# Designing an antibody against a polymerase nucleotidyl transferase domain

The target is a polymerase nucleotidyl transferase domain-containing protein from Rhodospirillales.

Target sequence: MRATVPPDLLDSVVAFFQPQRVILFGSRARGDDGADSDVDLLVVVDDDTPAEKVTLQAGYESRRSYRKAVDVIPVRDSVFRKKRNIVGTLSFSAAHDGVVVYERS

Starting antibody Fv, numbered sequentially along each chain: VH: QVQLQQSGPELVRPGASVKMSCKASGYTFTKSTIHWVKQRPGQALEWIGMIIPLDGRATLNQKFRGKATLNVDKSSNTAYMQLSSLTSEDSAVYYCARAGDGLDYWGQGTTLTVSS VL: DIQMTQSPASLSASVGETVTITCRASENIRYDLTWYQQKQGKSPQLLVYNANTLDEGVPSRFSGSGSGTQFSLKINSLQPEDFGGYFCQHDDLGRLTFGGGTKLEVK

Structure prediction before any mutation:
């Protein structure tokens, strides 16, 4: 399976959050999507990231110029590490079905 | 308290198959994954794969594709592993473990001896 | 695939000594490193997760450190119950890799 994220979307998200990692999950990560499939991104940010940037509104702001349906969901690193093995959480889905599409050096 | 109770030791002939079990208690079975780990005498731990009890999806180590099959029965809170086409290389202790912050709870192990 | 290289393979020490076991990852794994203890004839037990966080009930003489590619488990003032096997493990999005192990023996 090959998973891709539009480069302009990814660049916008990375510029906005300055994240540790961005993980593509959902149907695009499984490689069974069509061109119109939703893009689901989990954005793992540093724990000291301001609370206003760890919100669904911030996720929307980071991708405002992207015209297709996309979910951009920021999560603190400590929360990601806590939830990534809890079945049913977004962090679990990202960790077990996802593809890392960006990672800070 | 969280417990993973594994089935008893198995003595089998080469070429046979074996199915071992891992019964979970003390937590919500569908909220965590179960991993399977192999350890030959005096050797390191080797990851076999994991299974998601909620939907039955499994991920296997490439080395064990065609060798191991993972299943769950949600009604009995039990994970199963079947090993096929057994050889002496399969003689080992097999552990199941629950994933949390690391593999936080382990079964007692099932010893498999493959002998002609 | 990411490889975990653990050293030393074997270590002899006396009660009261301080020892350090190391684990090296072939790639940057940030803090995704777990340590286990395995006493002879027993199942492994979780010691440290996320490189430096002690599991509940683990004595404070154990400590984990490191990030990236180099990790260490330190045991201060060894107790008789600390002798046995130690393994590091990386969790790569649900796929696990174990180090080769370290056998800690009484001198």
């Amino acid at each position: 399976m090959r998973a891709t994220v539009p480069p302009d979307l990814l660049d916008s998200v990375v510029a906005f959050f300055q994240p540790q990692r961005v993980i593509l999950f959902g149907s695009r990560a499984r490689g069974d999507d069509g061109a119109d499939s939703d893009v689901d991104l989990l954005v793992v940010v540093d724990d000291d990231t301001p609370a206003e940037k760890v919100t669904l509104q911030a996720g929307y702001e980071s991708r405002r110029s992207y015209r297709k349906a996309v979910d951009v969901i920021p999560v603190r690193d400590s929360v990601f590490r806590k939830k990534r093995n809890i079945v049913g959480t977004l962090s679990f889905s990202a960790a077990h079905d996802g593809v890392v599409v960006y990672e800070r050096s | 308290q969280v417990q993973l109770q594994q089935s008893g030791p198995e003595l089998v002939r080469p070429g046979a198959s074996v199915k071992m079990s891992c019964k979970a208690s003390g937590y919500t079975f569908t909220k965590s994954t179960i991993h399977w780990v192999k350890q030959r005498p005096g050797q390191a731990l080797e990851w076999i794969g994991m299974i998601i009890p909620l939907d039955g999806r499994a991920t296997l180590n490439q080395k064990f594709r065609g060798k191991a099959t993972l299943n769950v029965d949600k009604s009995s809170n039990t994970a199963y592993m079947q090993l096929s086409s057994l050889t002496s290389e399969d003689s080992a202790v097999y552990y199941c473990a629950r994933a949390g912050d690391g593999l936080d709870y382990w079964g007692q192990g099932t010893t498999l001896t493959v002998s002609s | 695939d990411i490889q975990m290289t653990q050293s030393p393979a074997s270590l002899s020490a006396s009660v009261g000594e301080t020892v350090t076991i190391t684990c090296r990852a072939s790639e940057n794994i940030r803090y995704d490193l777990t340590w286990y203890q395995q006493k002879q004839g027993k199942s492994p037990q979780l010691l440290v997760y996320n490189a430096n966080t002690l599991d509940e009930g683990v004595p404070s003489r154990f400590s984990g450190s490191g990030s990236g590619t180099q990790f260490s488990l330190k045991i201060n003032s060894l107790q008789p119950e600390d002798f046995g096997g130690y393994f590091c493990q990386h969790d790569d999005l649900g796929r696990l890799t174990f180090g080769g192990g370290t056998k800690l023996e009484v001198k």

The structures and all effects on binding are a model's predictions, plausible perhaps, but never measured.

## The heavy chain's first and second loops

Q: What does heavy-chain R to T at position 57, in CDR-H2, do to the starting design?

A: Predicted binding is reduced. R57 forms a salt bridge with target D97, which short, neutral threonine cannot replace. The model cannot place this variant confidently, so its contacts are unknown.

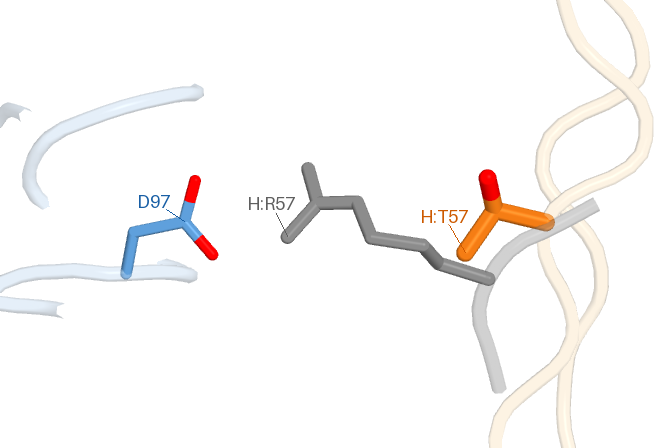
Heavy-chain R to T at position 57 near target D97, with the old side chain gray, the new one orange and target residues blue. Each close-up shows one of several predicted models, with close polar atoms joined by dashes; a bond that most other predictions lack is treated as absent in the text.

Q: How about heavy-chain K to L at position 31, in CDR-H1?

A: This ranks worse. K31 hydrogen-bonds to target V87, backbone to backbone. Leucine could do the same, so that contact does not explain the loss, and the variant's pose is uncertain.

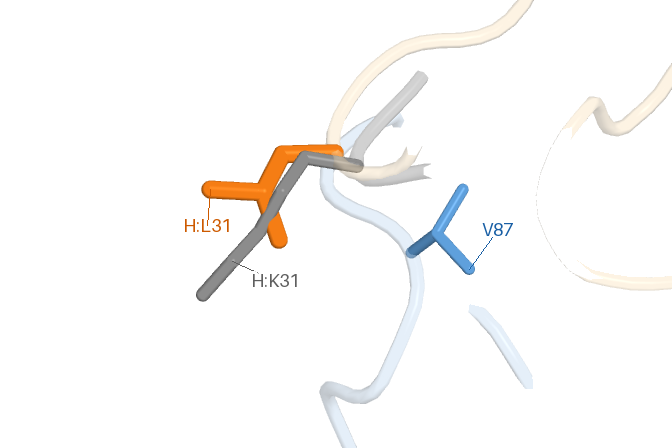
Heavy-chain K to L at position 31 near target V87.

Q: What follows from heavy-chain I to K at position 52, in CDR-H2?

A: Predicted affinity is much lower. I52 rests against target V87 and F92. No reliable pose emerges, but a charge is probably costly on this hydrophobic patch.

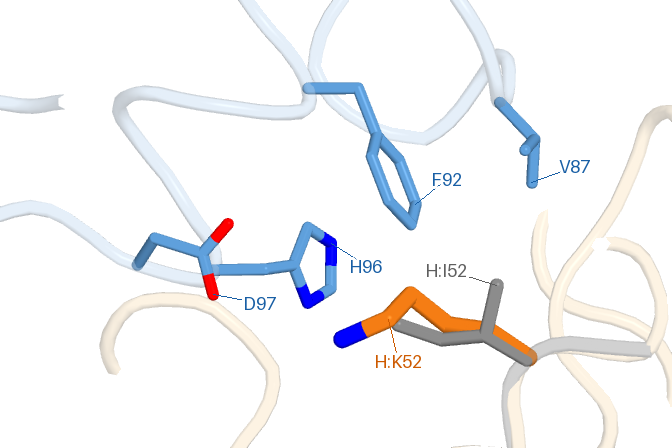
Heavy-chain I to K at position 52, overlaid on the earlier pose, with target V87, F92, H96 and D97.

Q: Suppose heavy-chain R to N at position 57 comes with light-chain R to Y at position 30, in CDR-L1?

A: The pair is computed to be strongly unfavorable. It removes the salt bridges from heavy-chain R57 to target D97 and from light-chain R30 to target E103. The new complex is uncertain, and this step cannot separate the two effects.

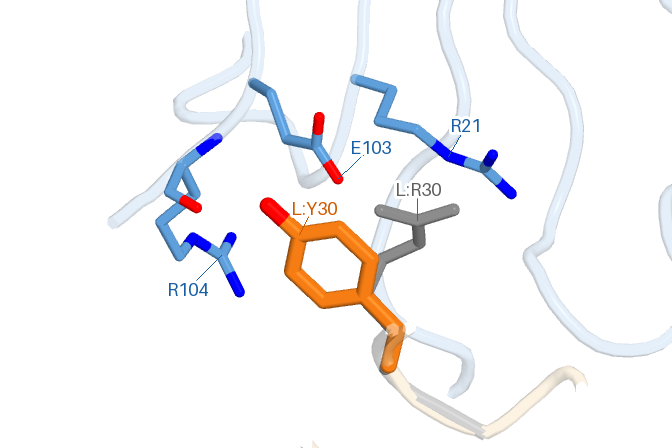
Light-chain R to Y at position 30, overlaid on the earlier pose, with target R21, E103 and R104.

Q: What about heavy-chain I to M at position 52?

A: It ranks far worse, with no dependable pose. Methionine is hydrophobic too, which suggests that target V87 and F92 also favor isoleucine's compact, branched shape.

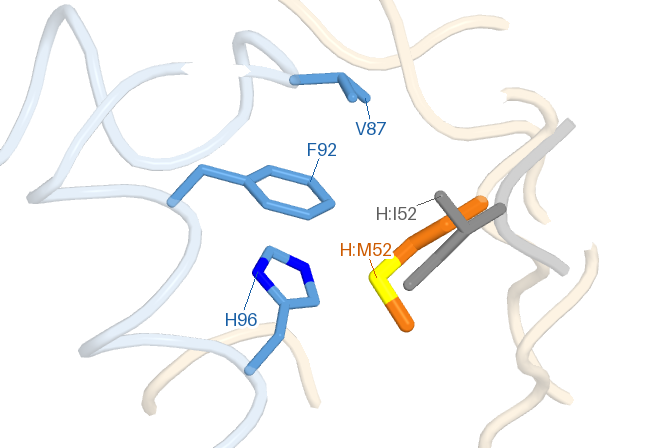
Heavy-chain I to M at position 52 with target V87, F92 and H96.

Q: And heavy-chain I to Y at position 52?

A: By the model, this is much less likely to bind, and its placement is unresolved. A ring could in principle stack on target F92, but lysine, methionine and tyrosine all reach farther than isoleucine, so space may be limited.

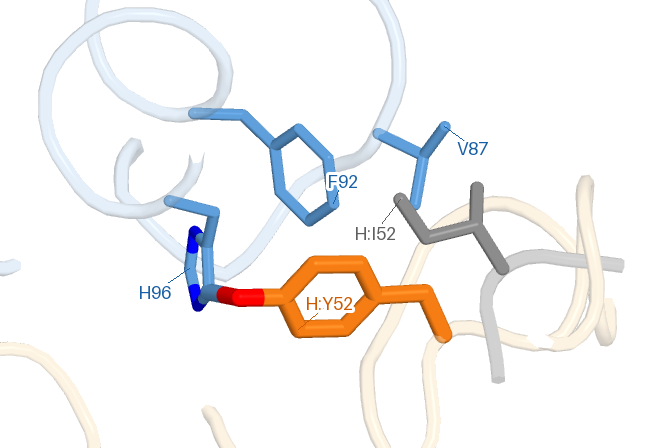
Heavy-chain I to Y at position 52 with target V87, F92 and H96.

Q: How does heavy-chain R to P at position 57 fare?

A: Predicted binding is greatly reduced. Proline has no charge to offer target D97 and may also distort the loop, though the pose is too uncertain to tell.

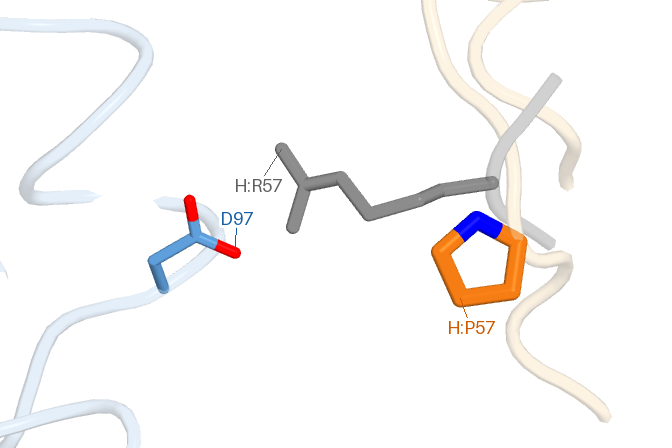
Heavy-chain R to P at position 57 near target D97.

## The first loop of each chain

Q: What happens with light-chain R to Q at position 30?

A: Predicted binding is essentially unchanged. R30 pairs with target E103 but also lies near the like charge of target R21. Glutamine only grazes target Q20 and R104, so the lost attraction and relieved repulsion may cancel. The starting design remains the best so far.

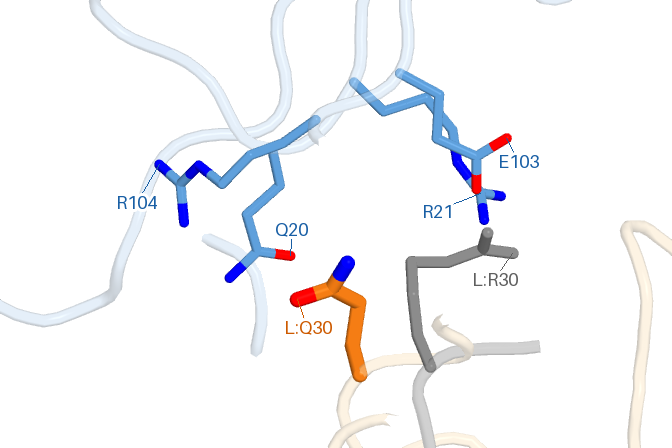
Light-chain R to Q at position 30 with target Q20, R21, E103 and R104.

Q: Does heavy-chain S to G at position 32, in CDR-H1, make a difference?

A: It ranks about the same and is not kept. Both residues merely brush target N85 and V87, so the serine side chain seems to add little. Heavy-chain I52 loses contact with target V87 at no evident cost.

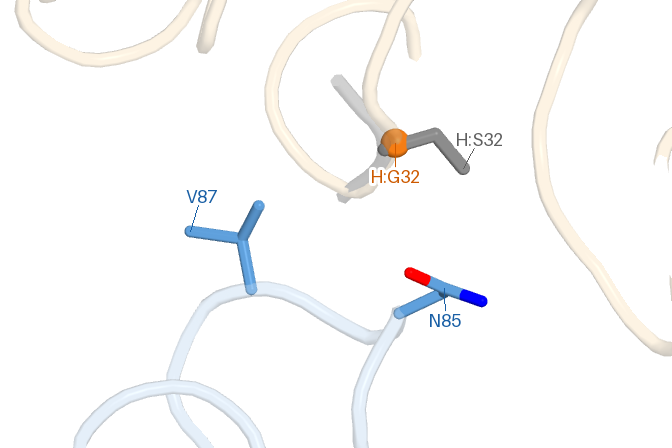
Heavy-chain S to G at position 32 with target N85 and V87.

Q: What does light-chain R to Y at position 30 do on its own?

A: Predicted affinity is much higher, and this becomes the best design so far. Tyrosine gives up the bridge to target E103, escapes the repulsion from R21 and lies against Q20, on a target strand. Glutamine also removed the charge without a gain, so the ring's packing probably matters.

Heavy-chain I52 loses touch with target V87, as does light-chain N50 with target R81. The result also implicates heavy-chain N57 in the earlier pair's decline.

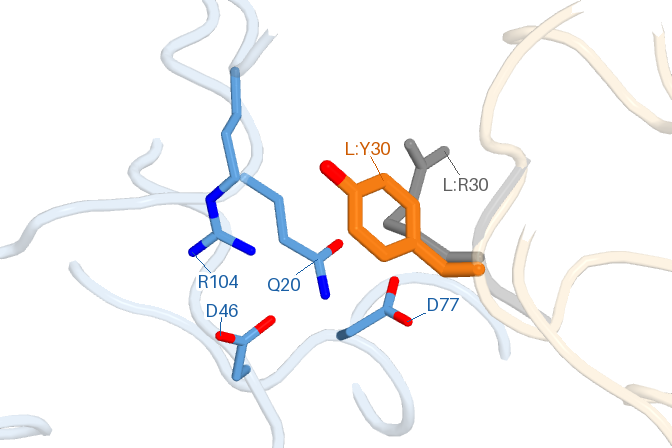
Light-chain R to Y at position 30, with the old binder overlaid on the new pose, near target Q20, D46, D77 and R104.

## The light chain's first and third loops

Q: What comes of light-chain Y to N at position 31, in CDR-L1, together with light-chain L to M at position 93, in CDR-L3?

A: Predicted binding is improved, and both carry forward. Y31 hardly reaches target R81, whereas N31 hydrogen-bonds to it, and neighboring light-chain D32 gains a salt bridge to the same arginine. L93 contacts target F80 and A95, while flexible M93 settles against I23, A95, G98 and V100, a largely nonpolar surface. Either substitution, or both, could account for the gain.

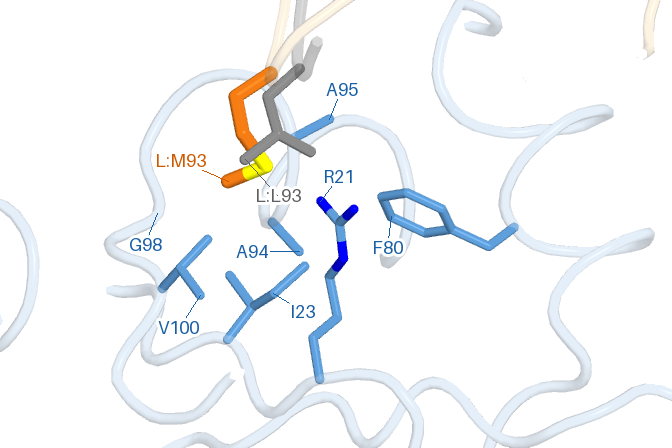
Light-chain L to M at position 93 with target R21, I23, F80, A94, A95, G98 and V100.

Q: What if light-chain N to D at position 31 accompanies light-chain G to L at position 94, in CDR-L3?

A: The design ranks far worse and cannot be placed reliably. Aspartate might seem suited to target R81, the partner of N31, but it adds a negative charge beside light-chain D32. G94 skims target A95 and H96, where leucine may not fit. Neither explanation is tested alone.

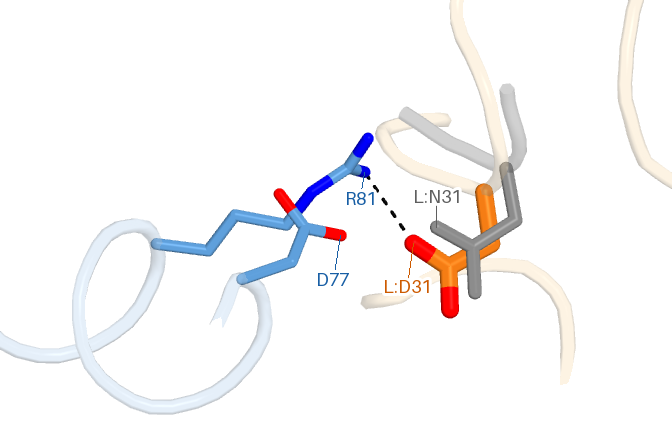
Light-chain N to D at position 31 with target D77 and R81.

## Heavy-chain contacts and the neighboring light-chain loop

Q: How does the model judge heavy-chain R to G at position 57 plus heavy-chain A to S at position 99, in CDR-H3?

A: Predicted affinity is far lower, and the pose is doubtful. Glycine forfeits the bridge to target D97, while serine adds a hydroxyl where A99 sits against target N85. Earlier steps make position 57 a suspect, but serine's share is unknown.

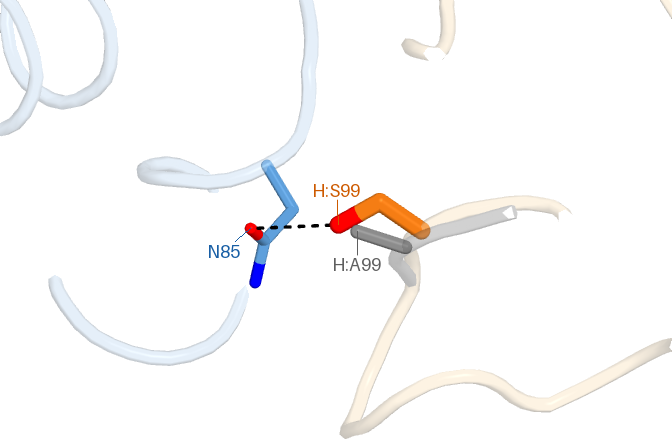
Heavy-chain A to S at position 99 near target N85.

Q: What about heavy-chain T to Q at position 33, in CDR-H1?

A: This is computed to be highly unfavorable. Small, branched T33 nestles against target F92. A longer polar side chain may crowd that ring, although no trustworthy pose confirms it.

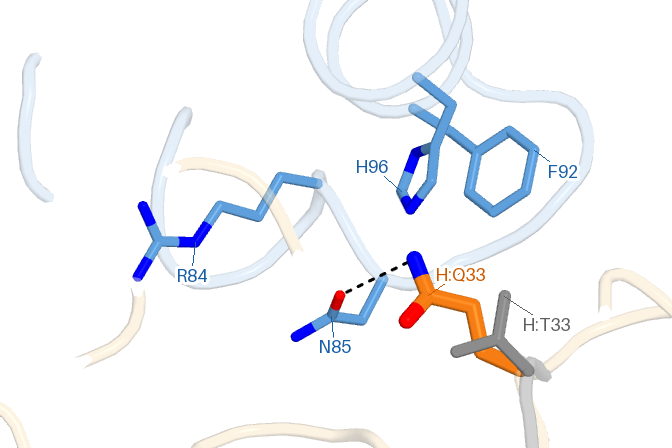
Heavy-chain T to Q at position 33 with target R84, N85, F92 and H96.

Q: Where does heavy-chain K to D at position 31, combined with light-chain Y to R at position 30, lead?

A: Predicted binding is sharply reduced. Heavy-chain D31 keeps the backbone bond to target V87, and heavy-chain I52 regains contact there. Light-chain R30 hydrogen-bonds to target Q20 and bridges to E103, but loses the ring's packing and again approaches positive R21. Undoing the earlier gain plausibly explains much of the drop, leaving aspartate's effect unclear.

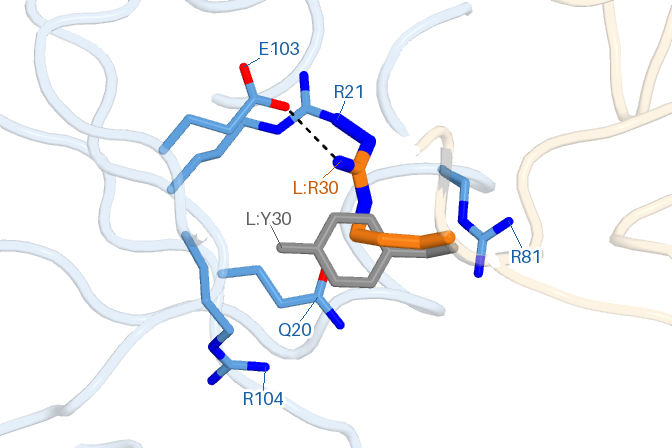
Light-chain Y to R at position 30 with target Q20, R21, R81, E103 and R104.

Q: And heavy-chain R to K at position 57?

A: Predicted affinity is about level, and arginine stays. Lysine preserves the salt bridge with target D97. Every variant with a neutral residue here ranks worse, so a long, positive side chain appears to be what counts.

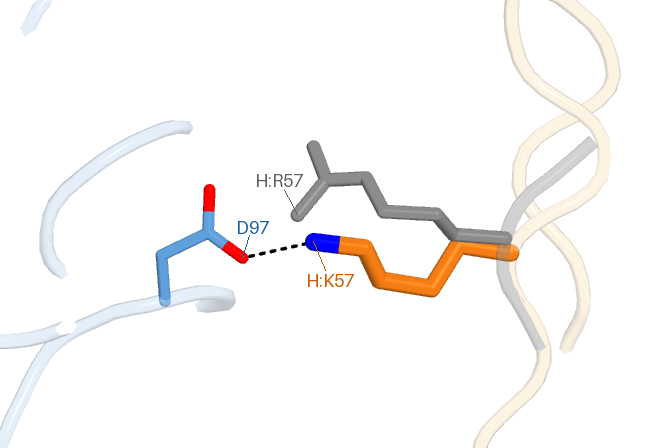
Heavy-chain R to K at position 57 near target D97.

## The light chain along the target's basic helix

Q: What results from light-chain N to K at position 31 with light-chain M to L at position 93?

A: The model finds binding much less likely. K31 loses the hydrogen bond to target R81 and brings a like charge near it, making only glancing contact there and with D77. L93 keeps target A95 but gives up I23, G98 and V100.

Light-chain D32 and N50 also lose contacts with R81, while light-chain Y30 and D32 pick up target R21, with Y30 leaving Q20. Both sites seem to suffer, in unknown proportions.

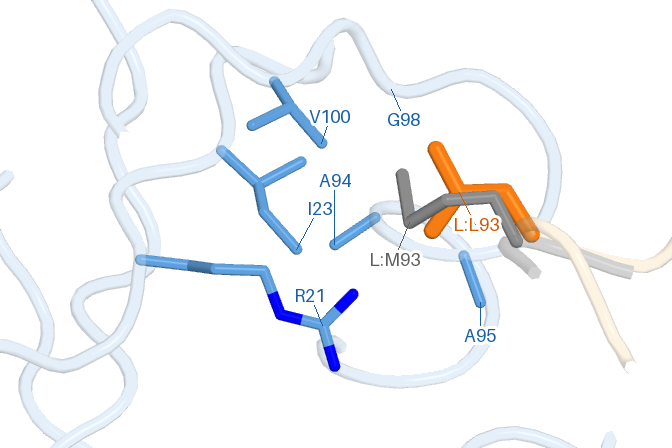
Light-chain M to L at position 93 with target R21, I23, A94, A95, G98 and V100.

Q: What does light-chain D to E at position 91, in CDR-L3, do?

A: It ranks better and is kept. Glutamate retains aspartate's salt bridge, packing and backbone hydrogen bond with target R84, and adds a hydrogen bond to N85, presumably through its longer reach. Light-chain D92 also gains a salt bridge with target R21.

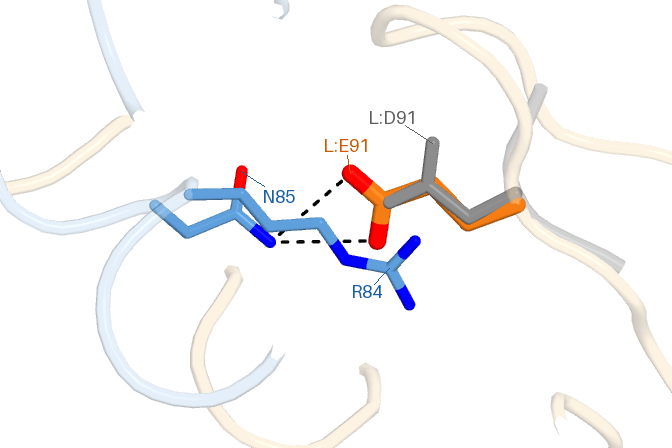
Light-chain D to E at position 91 with target R84 and N85.

## What this target wants from a binder

The best design overall carries light-chain Y30, N31, E91 and M93 with the original heavy chain. It ranks far better than the start, with a confidently predicted interface.

Its sequence is: VH: QVQLQQSGPELVRPGASVKMSCKASGYTFTKSTIHWVKQRPGQALEWIGMIIPLDGRATLNQKFRGKATLNVDKSSNTAYMQLSSLTSEDSAVYYCARAGDGLDYWGQGTTLTVSS VL: DIQMTQSPASLSASVGETVTITCRASENIYNDLTWYQQKQGKSPQLLVYNANTLDEGVPSRFSGSGSGTQFSLKINSLQPEDFGGYFCQHEDMGRLTFGGGTKLEVK

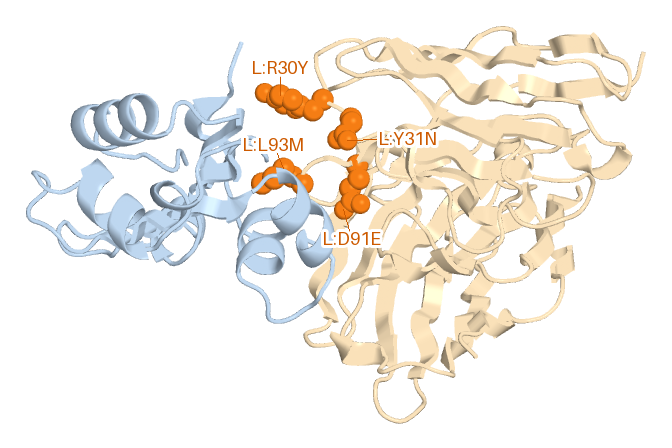
The whole final complex, with the target pale blue, the binder pale orange and side chains that differ from the start as orange spheres.

On the heavy chain, the predictions favor compact, branched T33 and I52 against target F92, and arginine or lysine at position 57 opposite D97. Heavy-chain K31 is best retained, though the reason is unclear. Heavy-chain M50, L54 and D101 meet target H96, V87 and K82 respectively, but are never varied.

On the light chain, they favor acidic and neutral polar groups facing the target's arginines: N31 and D32 at R81, D32 and E91 at R84, and D92 at R21. They also favor an aromatic ring at position 30 against target Q20, and flexible, hydrophobic M93 near I23 and V100, though N31 and M93 are only assessed together.

The predictions argue against longer side chains at heavy-chain positions 33 and 52, losing the charge at heavy-chain position 57, and, more tentatively, placing positive charge near target R21 or R81.